# Side-chain swaps in a nanobody against a glucose PTS component

The target was the PTS system glucose-specific EIICBA component from Corynebacterium.

Target sequence: MSSKVQAPLAGAVIPMSEVKDEVFASGMVGAGVAVVPEATGTHTVVAPLDGTLQQVLPHAFIVLHESGAGVLVHVGIDTVELEGKGFEVHKAKGEAVRAGEPVVTIDAAAVSAAGYDLTCPVVAMQGTLGEVTSATQVNAGDTLYEVSA

Starting nanobody, numbered sequentially: QVQLQESGGGLVQTGGSLRLSCKASGRTSSIYSMAWSRQAPGKQREFVASIILNTGDTYYSGSVKGRFTVSRDNAKETVYLQMNDLKPEDSAVYYCAALVPNDGDSSSPFSIYWGRGTQVTVSS

Predicted complex (target, then binder):
């Protein structure tokens, strides 16, 4: 059985290969797509599927679905360097979530002004990628791709 | 801790072939994926090819797709890069990388380990 992986925030959809970070672009983390939000305002980043939060950081979180599929949402590129500045975390490691529940909020204006790329890889770290959206623009909750364990 | 050792580099003529190897040691069962990158003098390091060790799924940069093949041994401790139809623009130091997922208590979801590199020179 496959599960739908939803956009965790609104933005432009780009292939993983176009992410300006070799580790993501190479597929080393896994298959998926990235969402590029507007560099203004704040954005609430939501869970892309139902599951348990295996890891929660200001700049990244992993949802583990009951099927065994794991999805990483990485909020911005190199944003670990900010040490949480510009982020507000709403969930804890081990918490159950449903798709659409807020996990982190990013101050996109501040993070972009600090010189960071806001691209958000949405990566199937555990599981096989199925059908991928042809959309070039999404809102939070729109389907990005299907994943199966 | 993971250590990576590349081998198989050298001088080869345009149109020739070369096979690189990258042997992993240390906590090799922790490695999720491995990749090849390359760096020519005065240029940024660029991705070449990668492989997910458990599934065997492979990824290639557009510049090498159809000419290069990444593969792994049965023990998933060595990855190879078969380079065919080599061109002068393929000349670079080739680096092996390994990705290891971190546990949930780390400040990052994964760590990357790099080898020391092996020189490939493609002559006219």
């Amino acid at each position: 059985m496959s599960s739908k992986v939803q956009a965790p925030l609104a933005g432009a959809v780009i292939p993983m290969s176009e992410v300006k970070d070799e580790v993501f672009a190479s597929g080393m983390v896994g298959a998926g797509v990235a969402v590029v939000p507007e560099a203004t305002g704040t954005h609430t980043v939501v869970a892309p599927l139902d599951g348990t939060l295996q890891q929660v950081l200001p700049h990244a979180f992993i949802v583990l679905h009951e099927s065994g599929a794991g999805v990483l949402v990485h909020v911005g590129i190199d944003t670990v360097e900010l040490e949480g500045k510009g982020f507000e975390v709403h969930k804890a490691k081990g918490e159950a979530v449903r798709a659409g529940e807020p996990v982190v909020t990013i101050d996109a204006a501040a993070v972009s002004a600090a010189g960071y790329d806001l691209t958000c890889p949405v990566v199937a770290m555990q599981g096989t990628l199925g059908e991928v959206t042809s959309a070039t623009q999404v809102n939070a909750g729109d389907t990005l791709y299907e994943v199966s364990a | 801790q993971v250590q990576l050792q590349e081998s198989g580099g050298g001088l080869v003529q345009t149109g020739g072939s070369l096979r690189l190897s990258c042997k992993a040691s240390g906590r090799t069962s922790s490695i999720y994926s491995m990749a090849w990158s390359r760096q020519a003098p005065g240029k940024q390091r660029e991705f070449v090819a990668s492989i997910i060790l458990n599934t065997g799924d492979t990824y290639y940069s557009g510049s090498v797709k159809g000419r290069f093949t990444v593969s792994r041994d049965n023990a998933k401790e060595t990855v190879y890069l078969q380079m065919n139809d080599l061109k002068p623009e393929d000349s670079a130091v080739y680096y092996c990388a390994a990705l290891v997922p971190n546990d949930g208590d780390s400040s990052s979801p994964f760590s990357i380990y790099w080898g020391r590199g092996t020189q490939v020179t493609v002559s006219s």

Nothing was measured in a laboratory: every structure and every effect came from computer prediction.

## S50->H and L99->N

In the starting binder, S50 of CDR2 hydrogen-bonded to the backbone of target S26, while L99 of CDR3 rested against target M28 and V29. Swapping both brought a large predicted loss. H50 kept its hydrogen bond and added contact with target G27 and M28; N99 bonded to the M28 backbone but left V29. Crowding at position 50 or lost nonpolar contact at 99 could have been responsible.

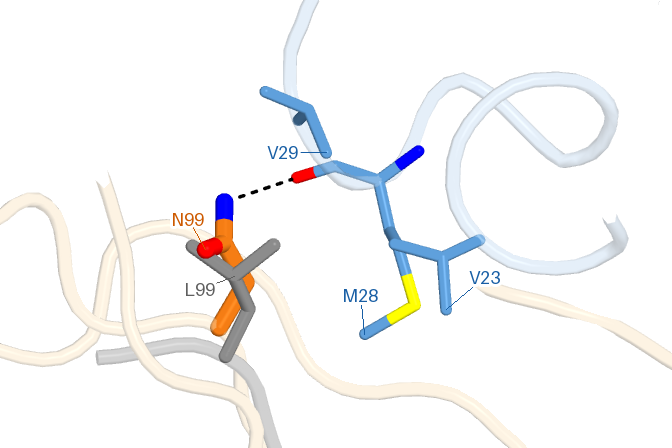
L99->N near target V23, M28 and V29, with the old side chain gray, the new one orange and the target blue. Only one of the repeated predictions is pictured each time, with dashes for its possible hydrogen bonds; the discussion ignores those that don't recur across predictions.

## S107->P and P109->I

In CDR3, S107 grazed target L57, H59 and V80, and P109 lay against target L72. Computed binding went up, and both swaps were carried forward. P107 remained peripheral, but I109 spread across target strand residues Q55, L57, A60, I62 and L72. Covering this largely hydrophobic patch may have outweighed the lost salt bridge between binder D105 and target K93, though P107 could also have helped by stiffening the loop.

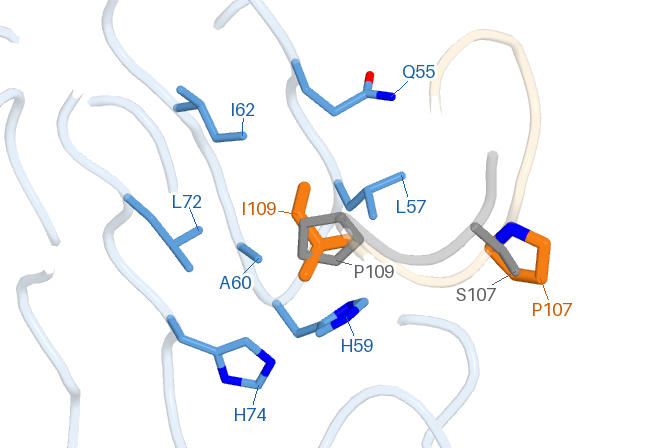
S107->P and P109->I beside target Q55, L57, H59, A60, I62 and L72.

## Y32->H

Y32 of CDR1 leaned on target V29 and M125 and hydrogen-bonded to both backbones. Histidine was predicted to strengthen binding and joined the best design so far. H32 touched both residues while keeping only the bond to V29, and binder P101 now met target M125. The smaller ring probably let the neighboring loops settle more comfortably.

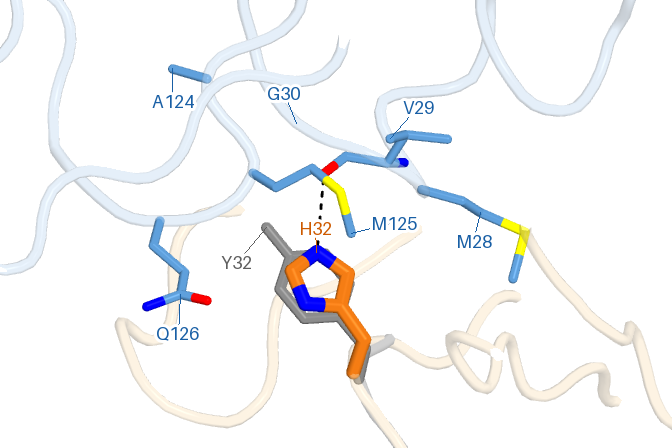
Y32->H next to target V29 and M125.

## I52->L

I52 of CDR2 sat against target M28. Leucine was predicted to be harmless but offered no gain, so isoleucine stayed. L52 reached the same methionine, suggesting that either branching pattern could supply this nonpolar contact.

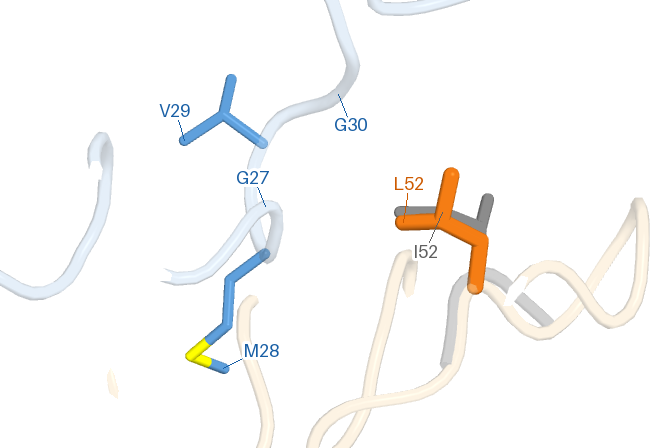
I52->L beside target G27, M28, V29 and G30.

## S106->R and I112->V

Within CDR3, S106 brushed target L57 and I112 rested on target V23. Computed binding held steady, and neither swap was kept. R106 was as marginal as the serine, while the shorter V112 only skimmed V23. Neither position appeared to bear much of the interface.

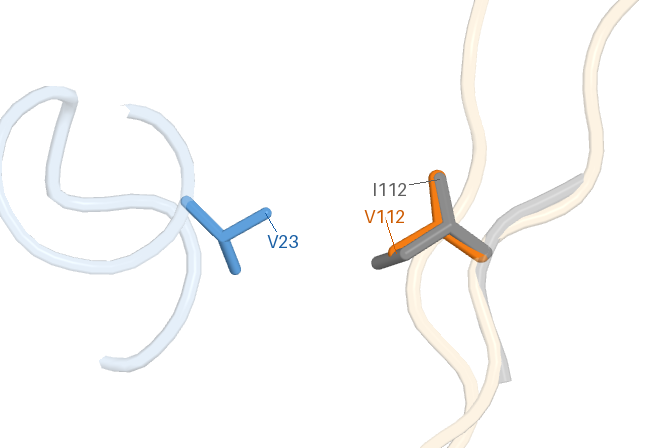
I112->V near target V23.

## H32->Y and S33->F

Binder H32 touched target V29 and M125, bonding to the V29 backbone; its neighbor S33 nestled against target M28 and bonded to that backbone. The variant was predicted to bind far more weakly and was dropped. It could not be placed reliably on the target, so its contacts were unknown. Because tyrosine had been accommodated earlier, the bulky F33 was the likelier main cause.

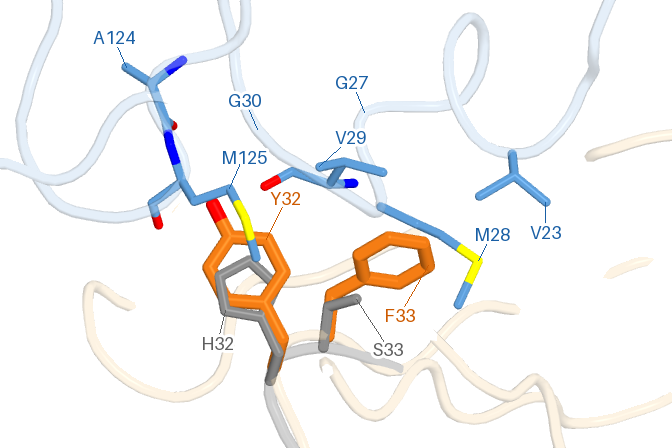
H32->Y and S33->F laid onto the earlier design's pose, near target M28, V29 and M125.

## D103->E and I109->V

The backbone of binder D103 hydrogen-bonded to target K93, and I109 covered target Q55, L57, A60 and I62. There was no clear predicted gain or loss, and the pair was not adopted. E103 found no lasting partner, V109 settled on target L72, and the backbone of binder G104 bonded to target Q55. Broad coverage of the strand patch was apparently dispensable here.

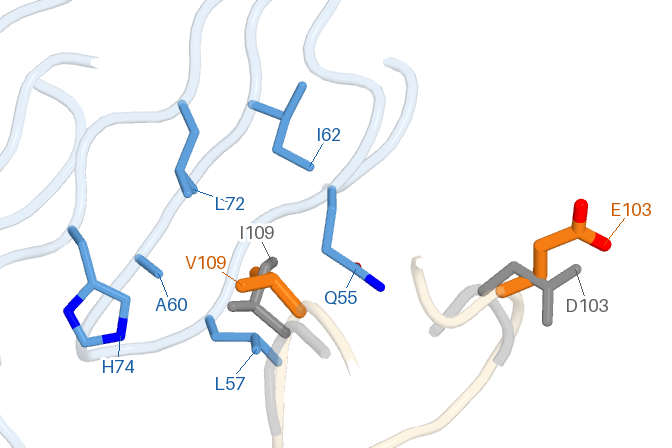
D103->E and I109->V with target Q55, L57, I62 and L72.

## T55->S and P101->Q

T55 of CDR2 had no stable contact with the target, whereas P101 of CDR3 touched target M125. Together the swaps gave a predicted gain, making this the best design so far. S55 stayed unengaged, but Q101 hydrogen-bonded to target Q54, and binder L99 extended its contacts to target V23. The new amide bond was a plausible source of the gain, although neither swap was tested alone.

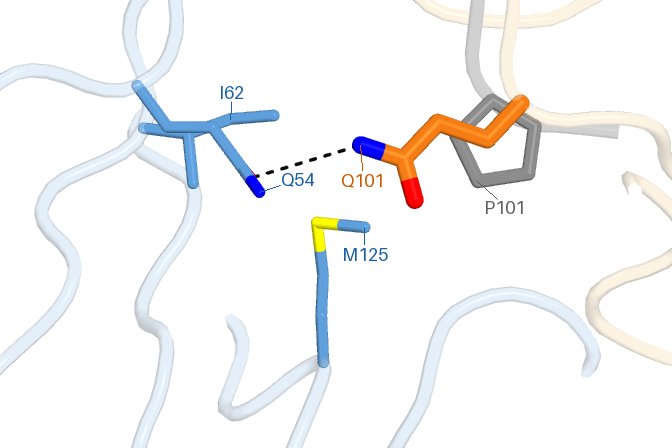
P101->Q among target Q54, I62 and M125.

## Y59->S

The ring of Y59 in CDR2 lay over target S26 and G27. Serine left predicted binding about the same, and tyrosine was retained. S59 scarcely reached either residue, implying that the ring's contact contributed little.

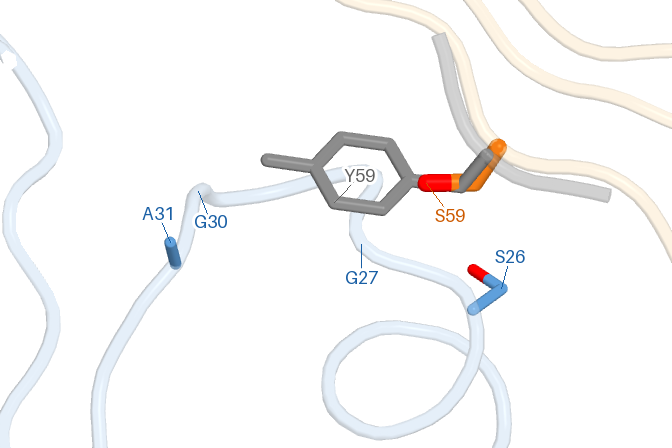
Y59->S near target S26 and G27.

## S33->D and Y59->G

Binder S33 held the backbone of target M28, and Y59 covered target S26 and G27. Computed binding went down sharply, so both swaps were discarded. The binder shifted: D33 touched M28 without a hydrogen bond, G59 made no lasting contact, and binder H32 and S50 lost their bonds to the target backbone. Since the ring at 59 had been expendable, suspicion fell on the charged aspartate, though glycine might also have loosened CDR2.

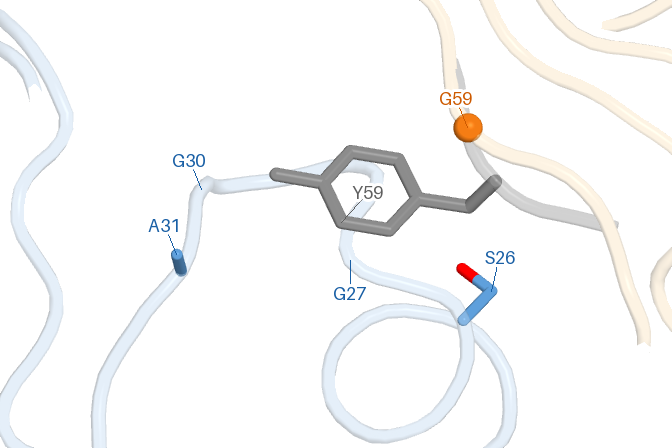
Y59->G beside target S26, G27, G30 and A31.

## Q101->L and F110->K

In CDR3, Q101 bonded to target Q54 and F110 pressed against target V29 and M125. This pair was predicted to be very harmful and was rejected. L101, whose side chain cannot hydrogen-bond, merely grazed M125, and K110 had no steady partner. Losing a polar bond and an aromatic contact together probably explained the drop, with each swap's share unresolved.

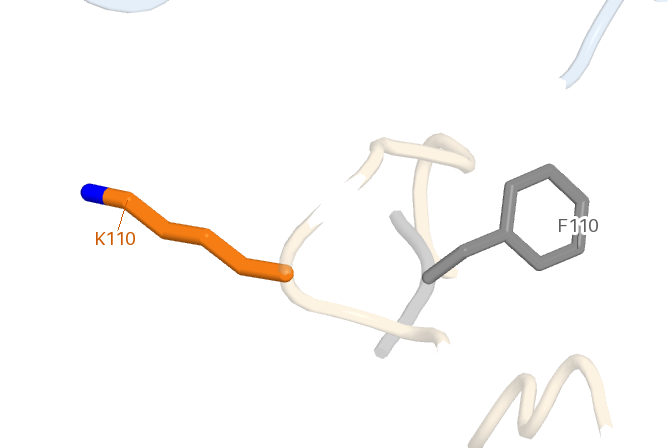
F110->K, with the old binder laid onto the new pose.

## Y59->Q and L99->H

Binder Y59 rested on target S26 and G27, while L99 fitted among target V23, M28 and V29. A large predicted loss followed, leaving the best design so far unchanged. Q59 made only glancing contacts. H99 bonded to the M28 backbone and touched V29, but binder H32 and I52 lost their packing. A polar ring seemed to fit poorly into this hydrophobic cluster.

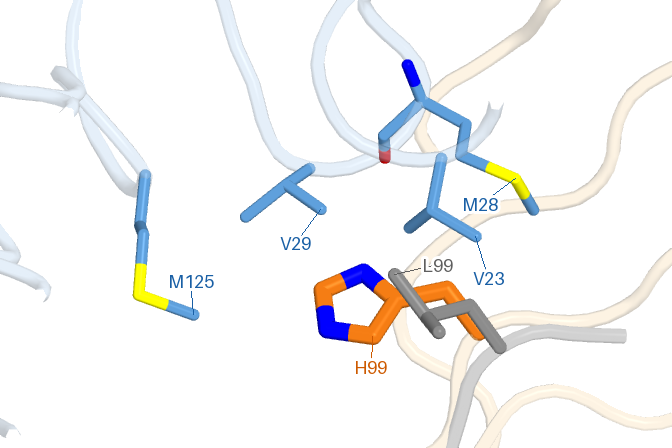
L99->H among target V23, M28, V29 and M125.

## S33->R and S108->P

S33 of CDR1 was bonded to target M28, and S108 of CDR3 lightly touched target L57 and V80. The swaps were predicted to weaken binding greatly and were set aside. P108 stayed at the margin, but R33 bonded to the backbone of target M125, and the binder slid toward target Q126 and G127. Arginine was probably too long for the space that serine had occupied.

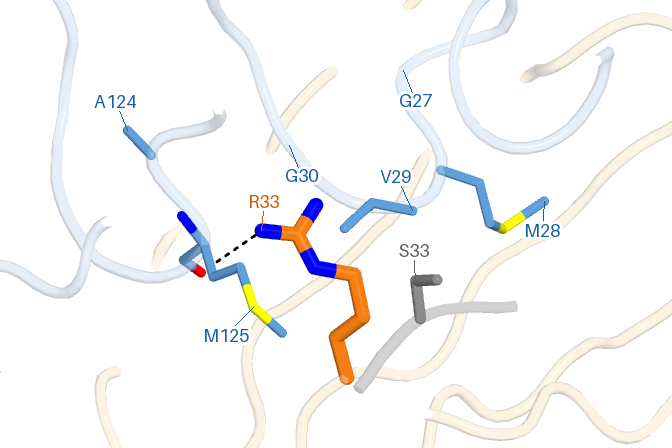
S33->R near target M28, V29 and M125.

## S50->D and L99->I

Binder S50 bonded to the backbone of target S26, and L99 contacted target V23, M28 and V29. Computed binding fell steeply, and neither swap survived. D50 bonded to the M28 backbone instead, while I99 retained only M28. Burying a carboxylate may have been costly, and isoleucine, which branches nearer the backbone, seemed unable to match leucine's reach.

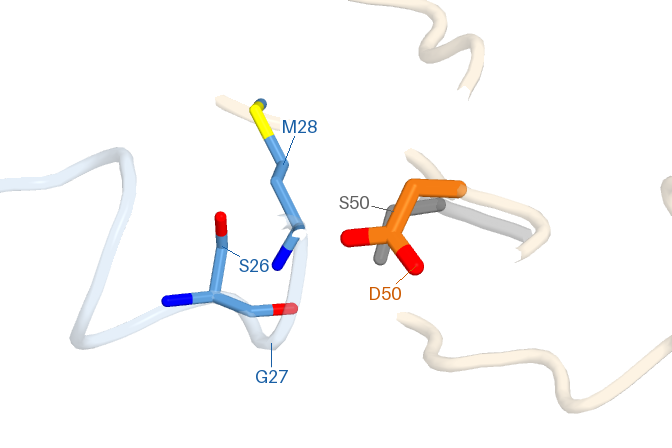
S50->D beside target S26, G27 and M28.

## S33->L and I109->M

Binder S33 gripped the backbone of target M28, while I109 occupied the target patch around L57 and I62. Predicted to bind much more weakly, this variant was also dropped. M109 kept the patch and added target F61, but L33 could not replace the serine's hydrogen bond, and the bonds from binder H32 and S50 vanished too. The damage most likely began at position 33.

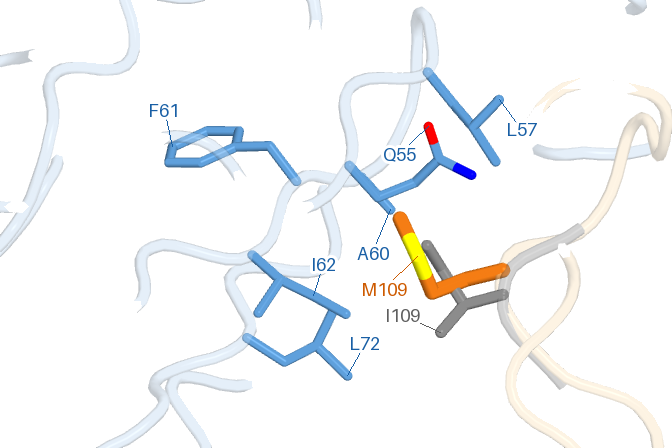
I109->M against target Q55, L57, A60, F61, I62 and L72.

## I52->E and L99->I

Binder I52 and L99 both touched target M28, with L99 also meeting target V23 and V29. The result was a large predicted loss, and the swaps were not kept. E52 left M28 and only brushed target M125, I99 again held M28 alone, and binder S50 lost its bond to target S26. The repeat cast suspicion on I99, although each time it came with a new negative charge near M28.

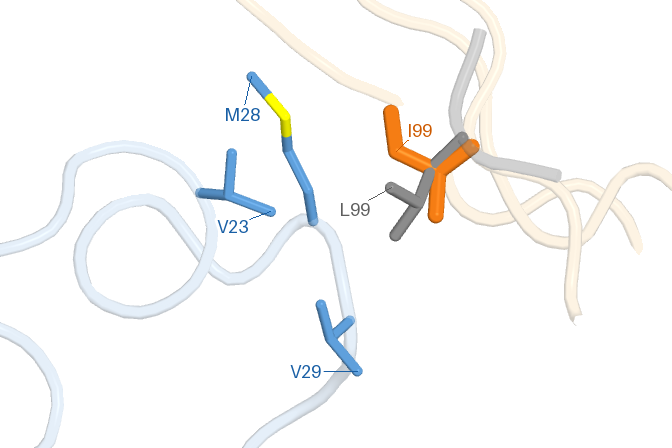
L99->I near target V23, M28 and V29.

## The design with Y32->H, T55->S, P101->Q, S107->P and P109->I

The best design overall was predicted to bind far more tightly than the starting nanobody, with a confidently modelled interface.

Final sequence: QVQLQESGGGLVQTGGSLRLSCKASGRTSSIHSMAWSRQAPGKQREFVASIILNSGDTYYSGSVKGRFTVSRDNAKETVYLQMNDLKPEDSAVYYCAALVQNDGDSPSIFSIYWGRGTQVTVSS

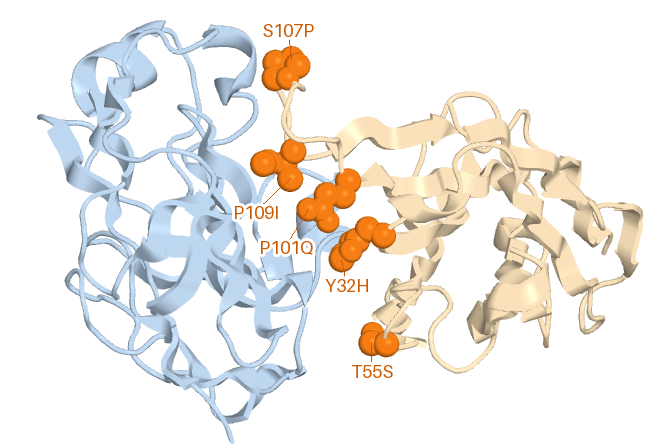
The final complex, with the target pale blue, the binder pale orange and the changed side chains as orange spheres.

## What this target wants from a binder

The predictions favored a close fit to the target's S26 to V29 segment. Binder H32, S33 and S50 hydrogen-bonded to its backbone, with histidine preferred to tyrosine at 32. Nonpolar side chains surrounded target M28 and V29: binder A35, isoleucine or leucine at 52, L99 and F110. On the target's strands, the favored designs placed binder Q101 at target Q54 and isoleucine or valine at binder position 109 near target L72, alongside binder P107. Binder positions 59, 103, 106 and 112 tolerated some change.

The predictions disfavored every variant that enlarged or charged binder S33 or S50, replaced L99, or put a charge at 52 or 110, although all of these came as paired swaps. Extra contacts elsewhere did not make up for disturbing the fit around target M28 and V29.